Side-chain substitutions in a nanobody against a very-short-patch-repair endonuclease

The target was a very-short-patch-repair endonuclease from a bacterium of the FCB group, and the sequence used may be one domain of it.

Target sequence: MTKKQIIEIARQLRKQQTVSERKLWEILRGRKFLGLKFLRQHPIIYICNDKLHFFIADFYCAEKKIVLELDGKVHDSQKDRDQMRDYIINSMGLKVLRIKNEELLDIELVLERIKNFIESV

Starting nanobody sequence: EVQLLESGGGEVQPGGSLRLSCAASGFTFSRYFMSWYRQAPGKQREWVSTIFSSGITEYAESVKGRFTISRDNAKNTLYLQMSSLRAEDTAVYYCAAIDLRRFFGVGKDESDPRYWGQGTLVTVKP

Structure prediction before any mutation:
């Protein structure tokens, strides 16, 4: 797997959005939220055991070094991988905020959570 | 309701060919990495192949050059073309869907599939 292949995977993913992703993206795009630049479906590439690894951040802001993750229902078998993923993200100097899809029913509360998160970093 | 339904398994002679299919429903197929896994009797489930949403493919070394993974996003169907089958390919074959946002790496034990099929048995006679 090459960096070029990873970038192509992210490009294809950006062609499609969930309803939740679209809701939040329409507010974040174009520096409309706090003047900050957000990217969606952004590949974060790192090396582990001499291999290229990656994950795709739902939303990424380089200026504040933050990742926003829209999270559906999580199976118990996925909890350890989420913790390892957060550990790797934190080791790169990034902070993660998880937002549950059902929280987007109250978009103003979600935006307040994001603002407070950004101010606490 | 999410469903992954495998078909195309059966008995085959060594050197033979089979084509597995996996019909998917209940989720946005094009947003998922699709994989085949297999489990031989008394062994752990092992990764066989992955096809990304982009069409990029990866294979386990044991099946490279013999197996071809493909997908048809319009039909919500994943395929595995198996050729030059060997006795060690005897296993239950599982279709799996991997959430792109949780993809960590490629290969054995580096993915955590969100959805699994029930499996289809492939028997290669000794």
């Amino acid at each position: 797997m090459t960096k070029k292949q990873i970038i192509e995977i992210a490009r294809q993913l950006r062609k499609q959005q969930t309803v939740s992703e679209r809701k939040l993206w329409e507010i974040l795009r174009g520096r409309k939220f706090l003047g900050l630049k957000f990217l969606r479906q952004h590949p974060i590439i790192y090396i582990c055991n001499d291999k290229l690894h990656f994950f795709i951040a739902d939303f990424y802001c380089a200026e504040k070094k933050i990742v926003l993750e829209l999270d559906g229902k999580v199976h118990d078998s996925q909890k350890d991988r989420d913790q390892m993923r957060d550990y790797i993200i934190n080791s790169m100097g990034l902070k993660v905020l998880r937002i549950k899809n059902e929280e987007l029913l109250d978009i103003e509360l979600v935006l307040e959570r994001i603002k407070n998160f950004i101010e606490s970093v | 309701e999410v469903q992954l339904l495998e078909s195309g398994g059966g008995e085959v002679q060594p050197g033979g060919s089979l084509r597995l299919s996996c019909a998917a429903s209940g989720f946005t197929f094009s947003r998922y990495f699709m994989s085949w896994y297999r489990q031989a009797p008394g062994k752990q489930r092992e990764w066989v192949s992955t096809i990304f949403s982009s069409g990029i493919t990866e294979y386990a070394e044991s099946v490279k050059g013999r197996f071809t993974i493909s997908r048809d996003n319009a039909k919500n169907t994943l395929y595995l073309q198996m050729s030059s089958l060997r006795a060690e390919d005897t296993a239950v074959y599982y279709c799996a869907a991997i959430d792109l946002r949780r993809f960590f790496g490629v290969g054995k034990d580096e993915s955590d599939p969100r959805y699994w099929g029930q499996g289809t048995l492939v028997t290669v006679k000794p």

The modelled site on the target combined helices, strands and loops. Helices contributed Ile9, Leu13, Met84 and Arg85, strands contributed Gln41, Tyr46, Phe54 and Asp71, and loops added Met1, Asp58 and Asp82. All structures and effects on binding described here came from computation, and none was measured. Each candidate was made from the best design so far, called the current lead, and compared with it. Substitutions always refer to the nanobody, whose binding loops are CDR1, CDR2 and CDR3.

1. F33I replaced an aromatic ring in CDR1 with a smaller, branched side chain. The starting design could not be placed reliably on the target, so Phe33 had no assignable contacts. The candidate was predicted to bind worse and was set aside. Its placement was also uncertain, leaving the loss unexplained.

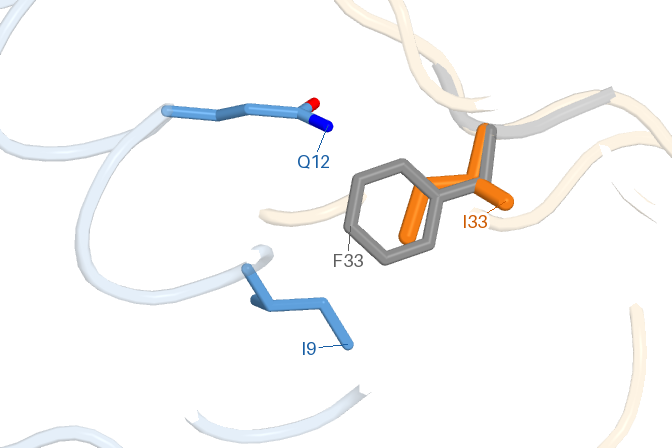
F33I is shown near target Ile9 and Gln12, with the old binder laid onto the new pose, the old side chain gray, the new one orange and target residues blue. Dashes in these pictures mark polar contacts in a single prediction; only those that persist from model to model count as bonds in the text.

2. F52N exchanged Phe52 in CDR2, whose partners were likewise unknown, for a small polar amide. The modelled interface deteriorated, and phenylalanine stayed. Lost hydrophobic surface was a possible cause, but there was no dependable structure to confirm it.

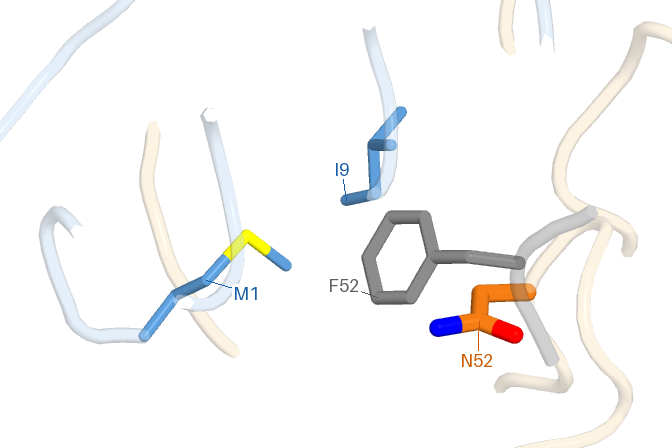
F52N is shown with target Met1 and Ile9.

3. R101D reversed the charge of Arg101, a CDR3 residue with no established contacts. This candidate was predicted to bind worse than the start and was dropped. With its position unresolved, the effect of the charge could not be separated from that of the shorter side chain.

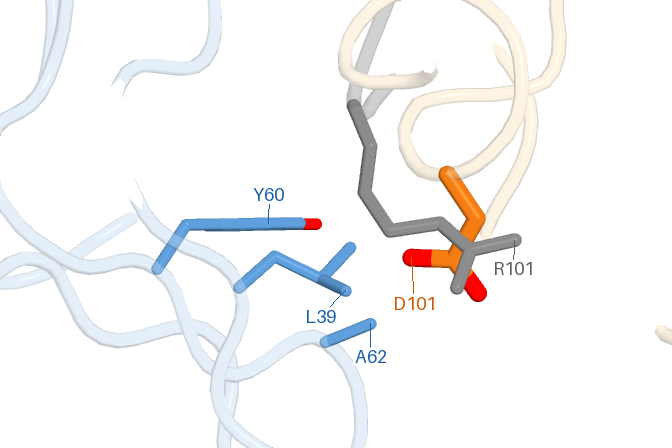
R101D appears near target Leu39, Tyr60 and Ala62, with the old binder laid onto the new pose.

4. R114L put a neutral, hydrophobic side chain in place of CDR3 Arg114, whose surroundings were undefined. Predicted binding was about the same, and the start remained the current lead. The nanobody still lacked a settled orientation on the target.

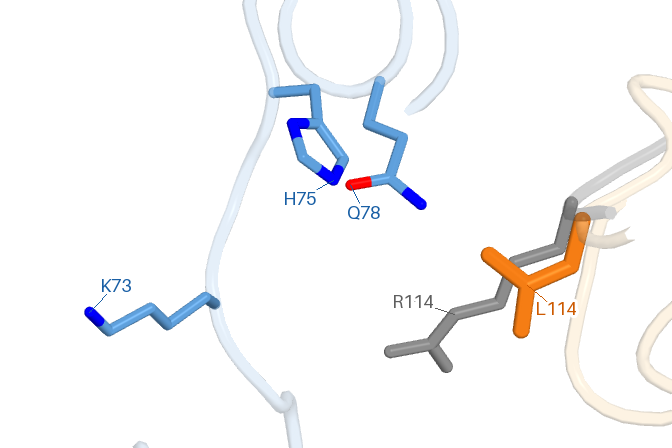
R114L is shown with target Lys73, His75 and Gln78.

5. T28A trimmed the hydroxyl and a methyl group from Thr28 in CDR1, another residue without known partners. The modelled interface was essentially unchanged, so threonine was kept. As neither design docked convincingly, this said little about the position's role.

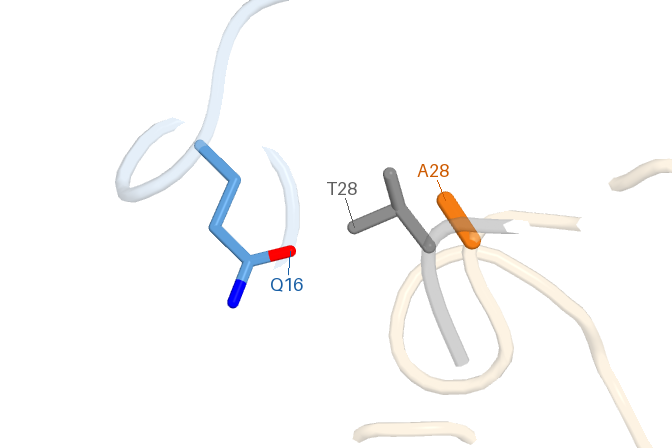
T28A is shown beside target Gln16.

6. T28Y+R31A enlarged one CDR1 side chain and cut another back to a methyl group. Neither Thr28 nor Arg31 had contacts that could be trusted. The pair was predicted to bind worse and was not retained. The complex remained ill defined, and either substitution could have been responsible.

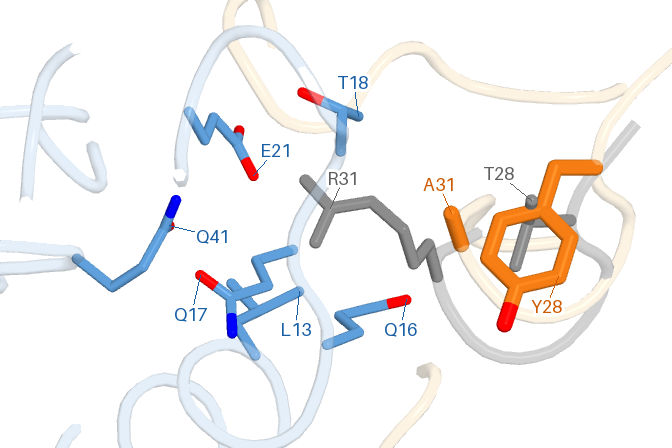
T28Y+R31A is shown with target Leu13, Gln16, Gln17, Thr18, Glu21 and Gln41.

7. R31S+F104Y shortened Arg31 in CDR1 and added a hydroxyl to Phe104 in CDR3, again with no known starting contacts. The modelled interface deteriorated, leaving the current lead in place. No reliable binding mode emerged. Both candidates lacking Arg31 had lost ground, which hinted that it was useful, although each carried a second substitution.

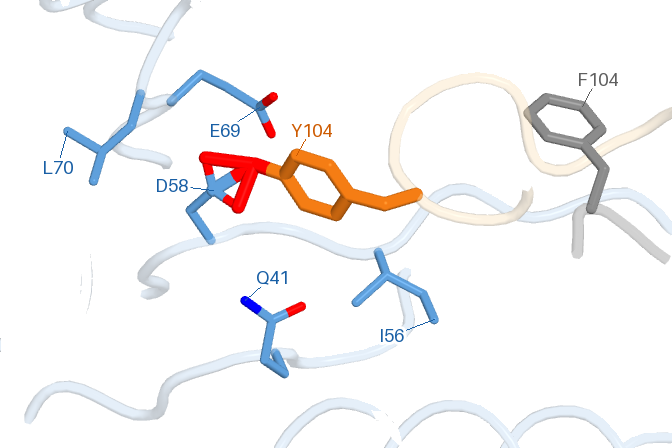
F104Y appears near target Gln41, Ile56, Asp58, Glu69 and Leu70, with the old binder laid onto the new pose.

8. L100H replaced CDR3 Leu100, whose contacts were undetermined, with a polar aromatic ring. The candidate was predicted to bind far better and became the current lead. The nanobody now took up a well-defined position, with His100 resting against target Leu13 and Ile56 and hydrogen bonding to target Gln41. Histidine probably suited this mixed patch because its ring could lie against hydrophobic side chains while offering the glutamine a polar partner, which leucine could not do.

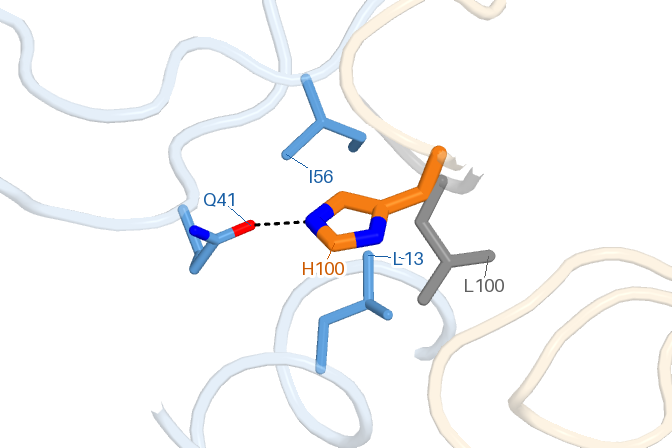
L100H is shown with target Leu13, Gln41 and Ile56.

9. S53V altered CDR2, where Ser53 had hydrogen bonded to the backbone of target Ile9 and touched target Leu13. The modelled interface improved, and the substitution was carried forward with L100H. Val53 gave up the hydrogen bond but stayed against Leu13, suggesting that a nonpolar side chain better matched this face of the helix. Nanobody Arg102 also ceased to lie near target Arg98, which may have eased a repulsion.

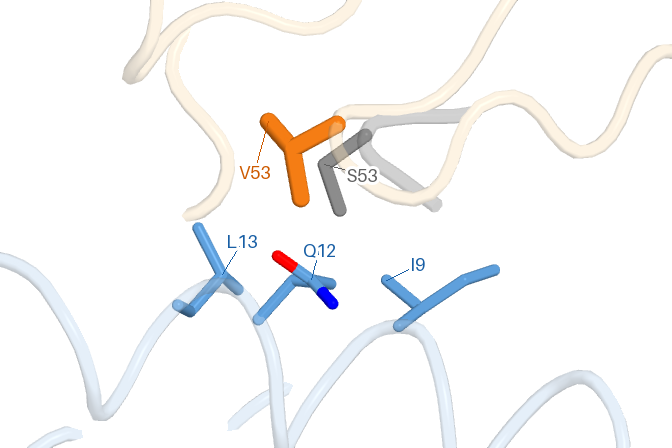
S53V is shown with target Ile9, Gln12 and Leu13.

10. R102P+F104L changed two CDR3 residues. Arg102 had touched and hydrogen bonded to target Gln78, while Phe104 had nestled among target Tyr46, Phe55, Met84, Arg85 and Ile88. The combination was predicted to bind worse and was discarded. Pro102 met target Phe55, Glu69 and Ile89, but Leu104 only grazed target His53 and Phe54. Nanobody Phe103 shifted from target Phe54 to Arg85, and nanobody Gly105 lost its backbone hydrogen bond with Phe54. The loop appeared to have rearranged unfavorably, though neither substitution could be singled out.

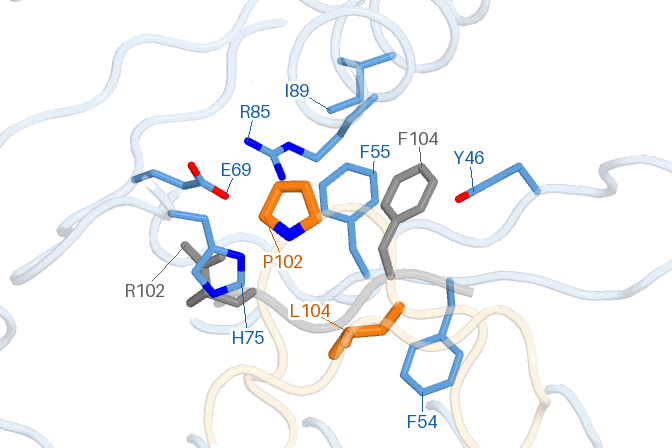
R102P+F104L is shown with target Tyr46, Phe54, Phe55, Glu69, Arg85 and Ile89.

11. F104V alone put a small branched side chain where the CDR3 ring had reached from target Tyr46 and Phe55 to the helix bearing Arg85. Predicted binding hardly moved, and Phe104 was retained. Val104 kept only the contact with Arg85, so the ring's broad packing was apparently dispensable. This cast suspicion on the proline in candidate 10, without proving it responsible.

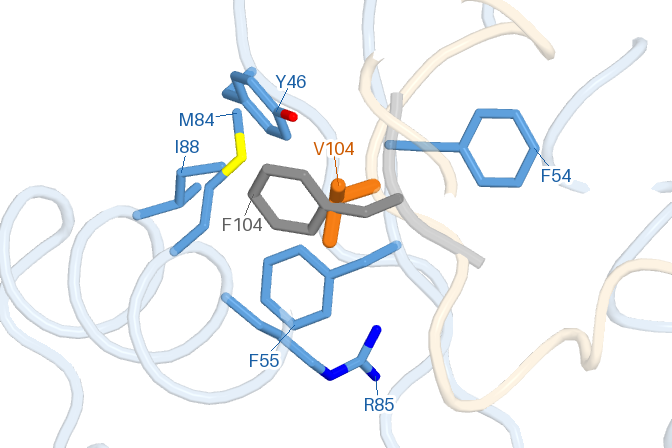
F104V is shown with target Tyr46, Phe54, Phe55, Met84, Arg85 and Ile88.

12. H100I placed an aliphatic side chain in CDR3 where histidine had contacted target Leu13 and Ile56 and hydrogen bonded to target Gln41. The modelled interface deteriorated sharply, so His100 stayed. Ile100 retained only the Leu13 contact. Nanobody Arg31 and Phe104 parted from target Gln16 and Ile88, respectively, and the backbone bond with target Phe54 passed from nanobody Gly105 to Phe104. Since leucine and isoleucine both fared far worse than histidine, the position seemed to need the polar bond, the flat ring or both.

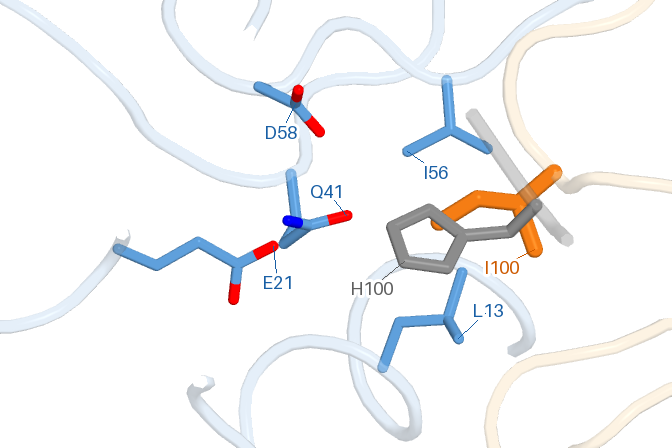
H100I is shown with target Leu13, Glu21, Gln41, Ile56 and Asp58.

13. R114L was tried again, now in a design where this CDR3 arginine made no lasting contact with the target. The candidate was predicted to bind about as well as the current lead and was not adopted. Leu114 merely brushed target His75 and Gln78, consistent with a peripheral position and with the neutral result of candidate 4.

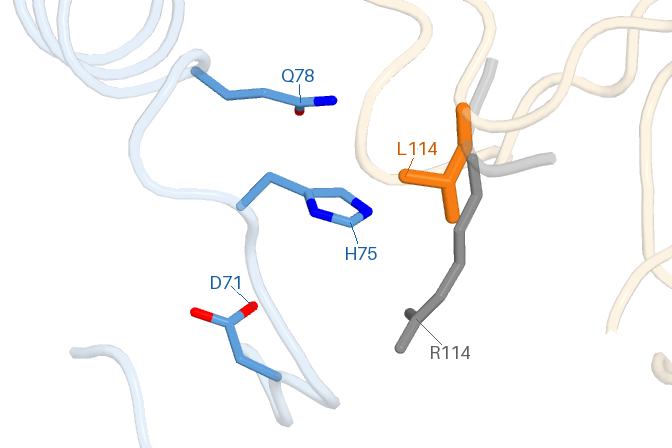
R114L is shown with target Asp71, His75 and Gln78.

14. E110D kept the charge but shortened CDR3 Glu110, which had leaned on target His53. The modelled interface held level, and glutamate was kept. Asp110 made only glancing contact with target Arg81, while nanobody Asp112 lost its salt bridge to that arginine. Neither the His53 contact nor the salt bridge seemed to contribute much.

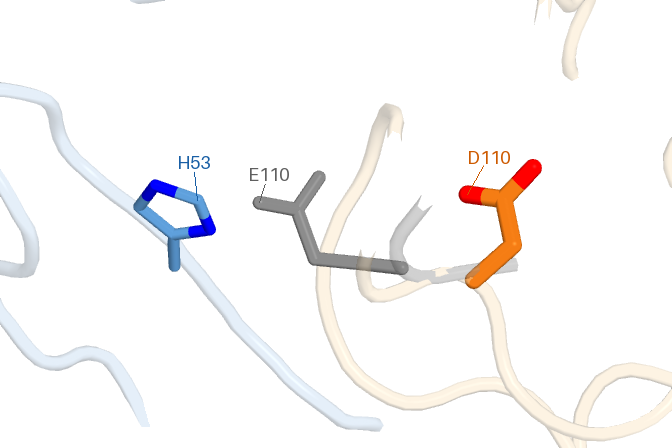
E110D is shown beside target His53.

15. G105Y+D112L made two CDR3 positions more hydrophobic. Gly105 had formed a backbone-to-backbone hydrogen bond with target Phe54, and Asp112 had lain against target Arg81 in a salt bridge. There was little change in predicted binding, and the current lead stood. Tyr105 packed against target Tyr46, Cys48 and His53, with its backbone bonding to Tyr46, while Leu112 still touched Arg81. That arginine gained a hydrogen bond with the backbone of nanobody Phe104 and a salt bridge with nanobody Asp109. Nanobody Val106 reached target Met84, but nanobody Glu58 lost its bond to the backbone of target Met1. The gains and losses plausibly cancelled.

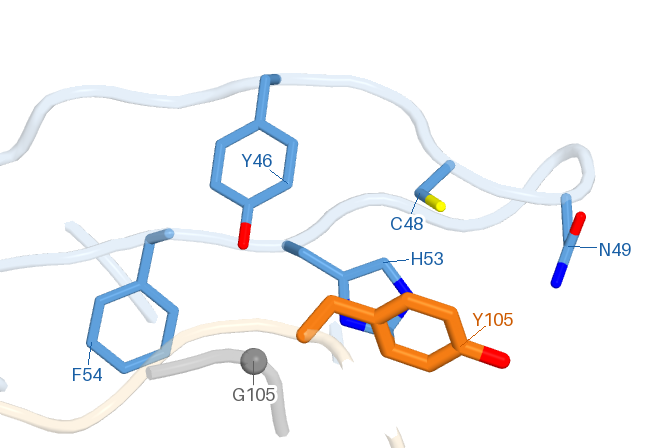
G105Y is shown with target Tyr46, Cys48, Asn49, His53 and Phe54.

16. R102K+V106R exchanged one basic CDR3 residue and added another. Arg102 had packed and hydrogen bonded with target Gln78, whereas Val106 had scarcely reached target Leu52 and His53. The pair was predicted to bind better, and both substitutions entered the current lead. Lys102 formed salt bridges with target Asp71 and Asp82. Arg106 lay along target Met1, Lys51 and His53 and hydrogen bonded to the backbone of target Leu52. The backbone of nanobody Gly105 gained a bond to target Tyr46, although His100 lost contact with target Ile56. The new interactions presumably outweighed the cost of placing Lys102 near target Arg98 and Arg106 near target Lys51, but the credit could not be divided between the substitutions.

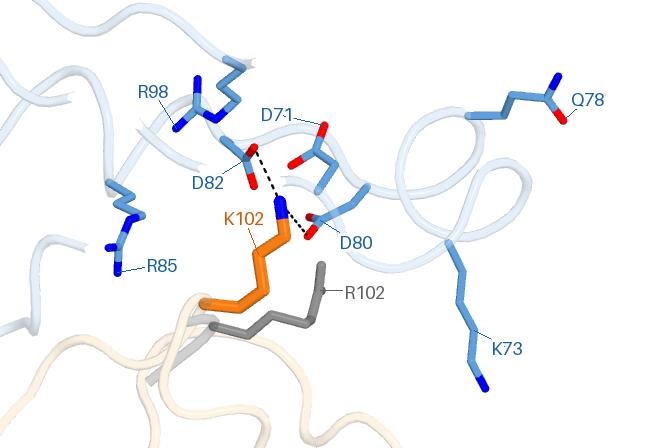
R102K is shown with target Asp71, Gln78, Asp82 and Arg98 among its neighbors.

17. F52Q introduced a polar amide into CDR2, where Phe52 had sat against target Met1, Ile9 and Phe54. The candidate was predicted to bind far worse and was rejected. It could no longer be positioned with confidence. Together with the asparagine of candidate 2, this suggested that the ring anchored the nanobody on a hydrophobic cluster for which amides were a poor match.

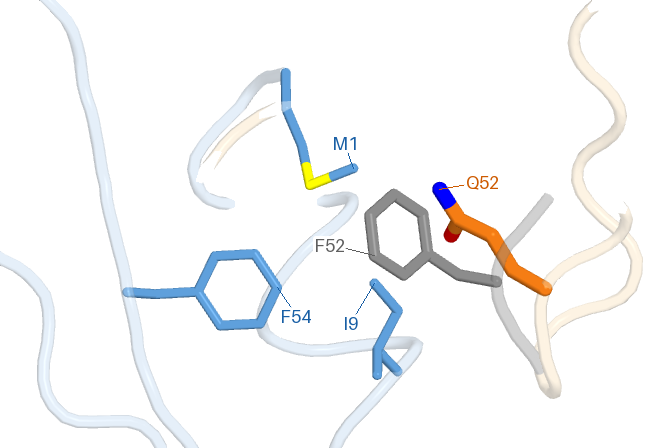
F52Q is shown with target Met1, Ile9 and Phe54.

18. R101D+G105H reversed a charge and replaced a glycine in CDR3. Arg101 had lain against target Asp58, with its backbone bonded to target Arg85, and the Gly105 backbone had bonded to target Tyr46 and Phe54. The modelled interface deteriorated greatly, and neither substitution was kept. No trustworthy complex remained. Repulsion between Asp101 and target Asp58 was a plausible cause, in keeping with candidate 3, but His105 might also have disturbed the loop.

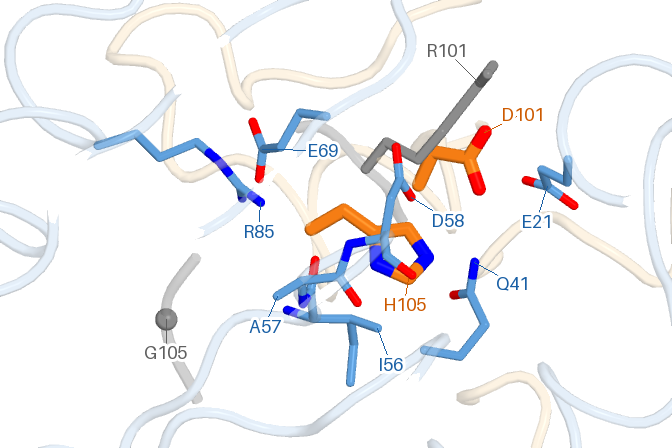
R101D+G105H appears near target Gln41, Ile56, Asp58, Glu69 and Arg85, with the variant laid onto the earlier design's pose.

The best design overall was candidate 16, carrying S53V+L100H+R102K+V106R. It was predicted to bind far better than the start, with a confidently modelled interface.

Final nanobody sequence: EVQLLESGGGEVQPGGSLRLSCAASGFTFSRYFMSWYRQAPGKQREWVSTIFVSGITEYAESVKGRFTISRDNAKNTLYLQMSSLRAEDTAVYYCAAIDHRKFFGRGKDESDPRYWGQGTLVTVKP

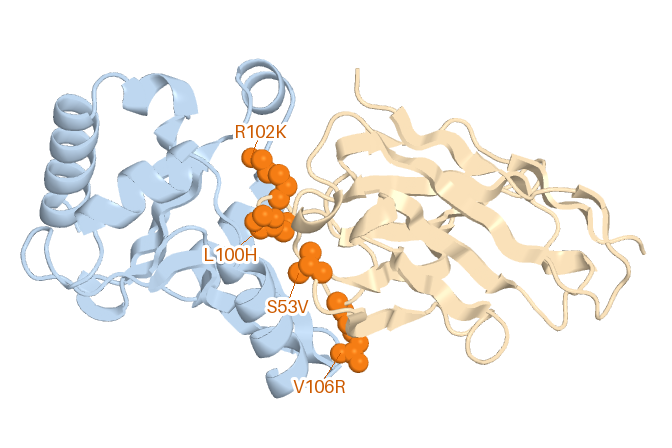
The whole final complex is shown with the target pale blue, the nanobody pale orange and the side chains that differ from the start as orange spheres.

Taken together, the predictions favored hydrophobic cover for the target helix bearing Ile9 and Leu13, supplied by nanobody Phe33, Phe52 and Val53. Beside this patch they strongly favored histidine at nanobody position 100, which could both touch target Leu13 and hydrogen bond to target Gln41.

Around that core, they favored long, basic nanobody side chains: Arg31 by target Glu21, Arg101 by target Asp58, Lys102 by target Asp71 and Asp82, and Arg106 along the target strand containing Leu52. Most of that evidence came from paired substitutions. The CDR3 backbone added hydrogen bonds to target Tyr46, Phe54 and Arg85. Nanobody positions 104, 105, 110, 112 and 114 each tolerated a substitution in an earlier design, although Arg114 engaged target His75 and Asp76 in the final one.

The predictions argued against leucine or isoleucine at nanobody position 100, a polar amide at 52, an acid at 101 and isoleucine at 33. More tentatively, they also disfavored removing Arg31 or placing proline at 102.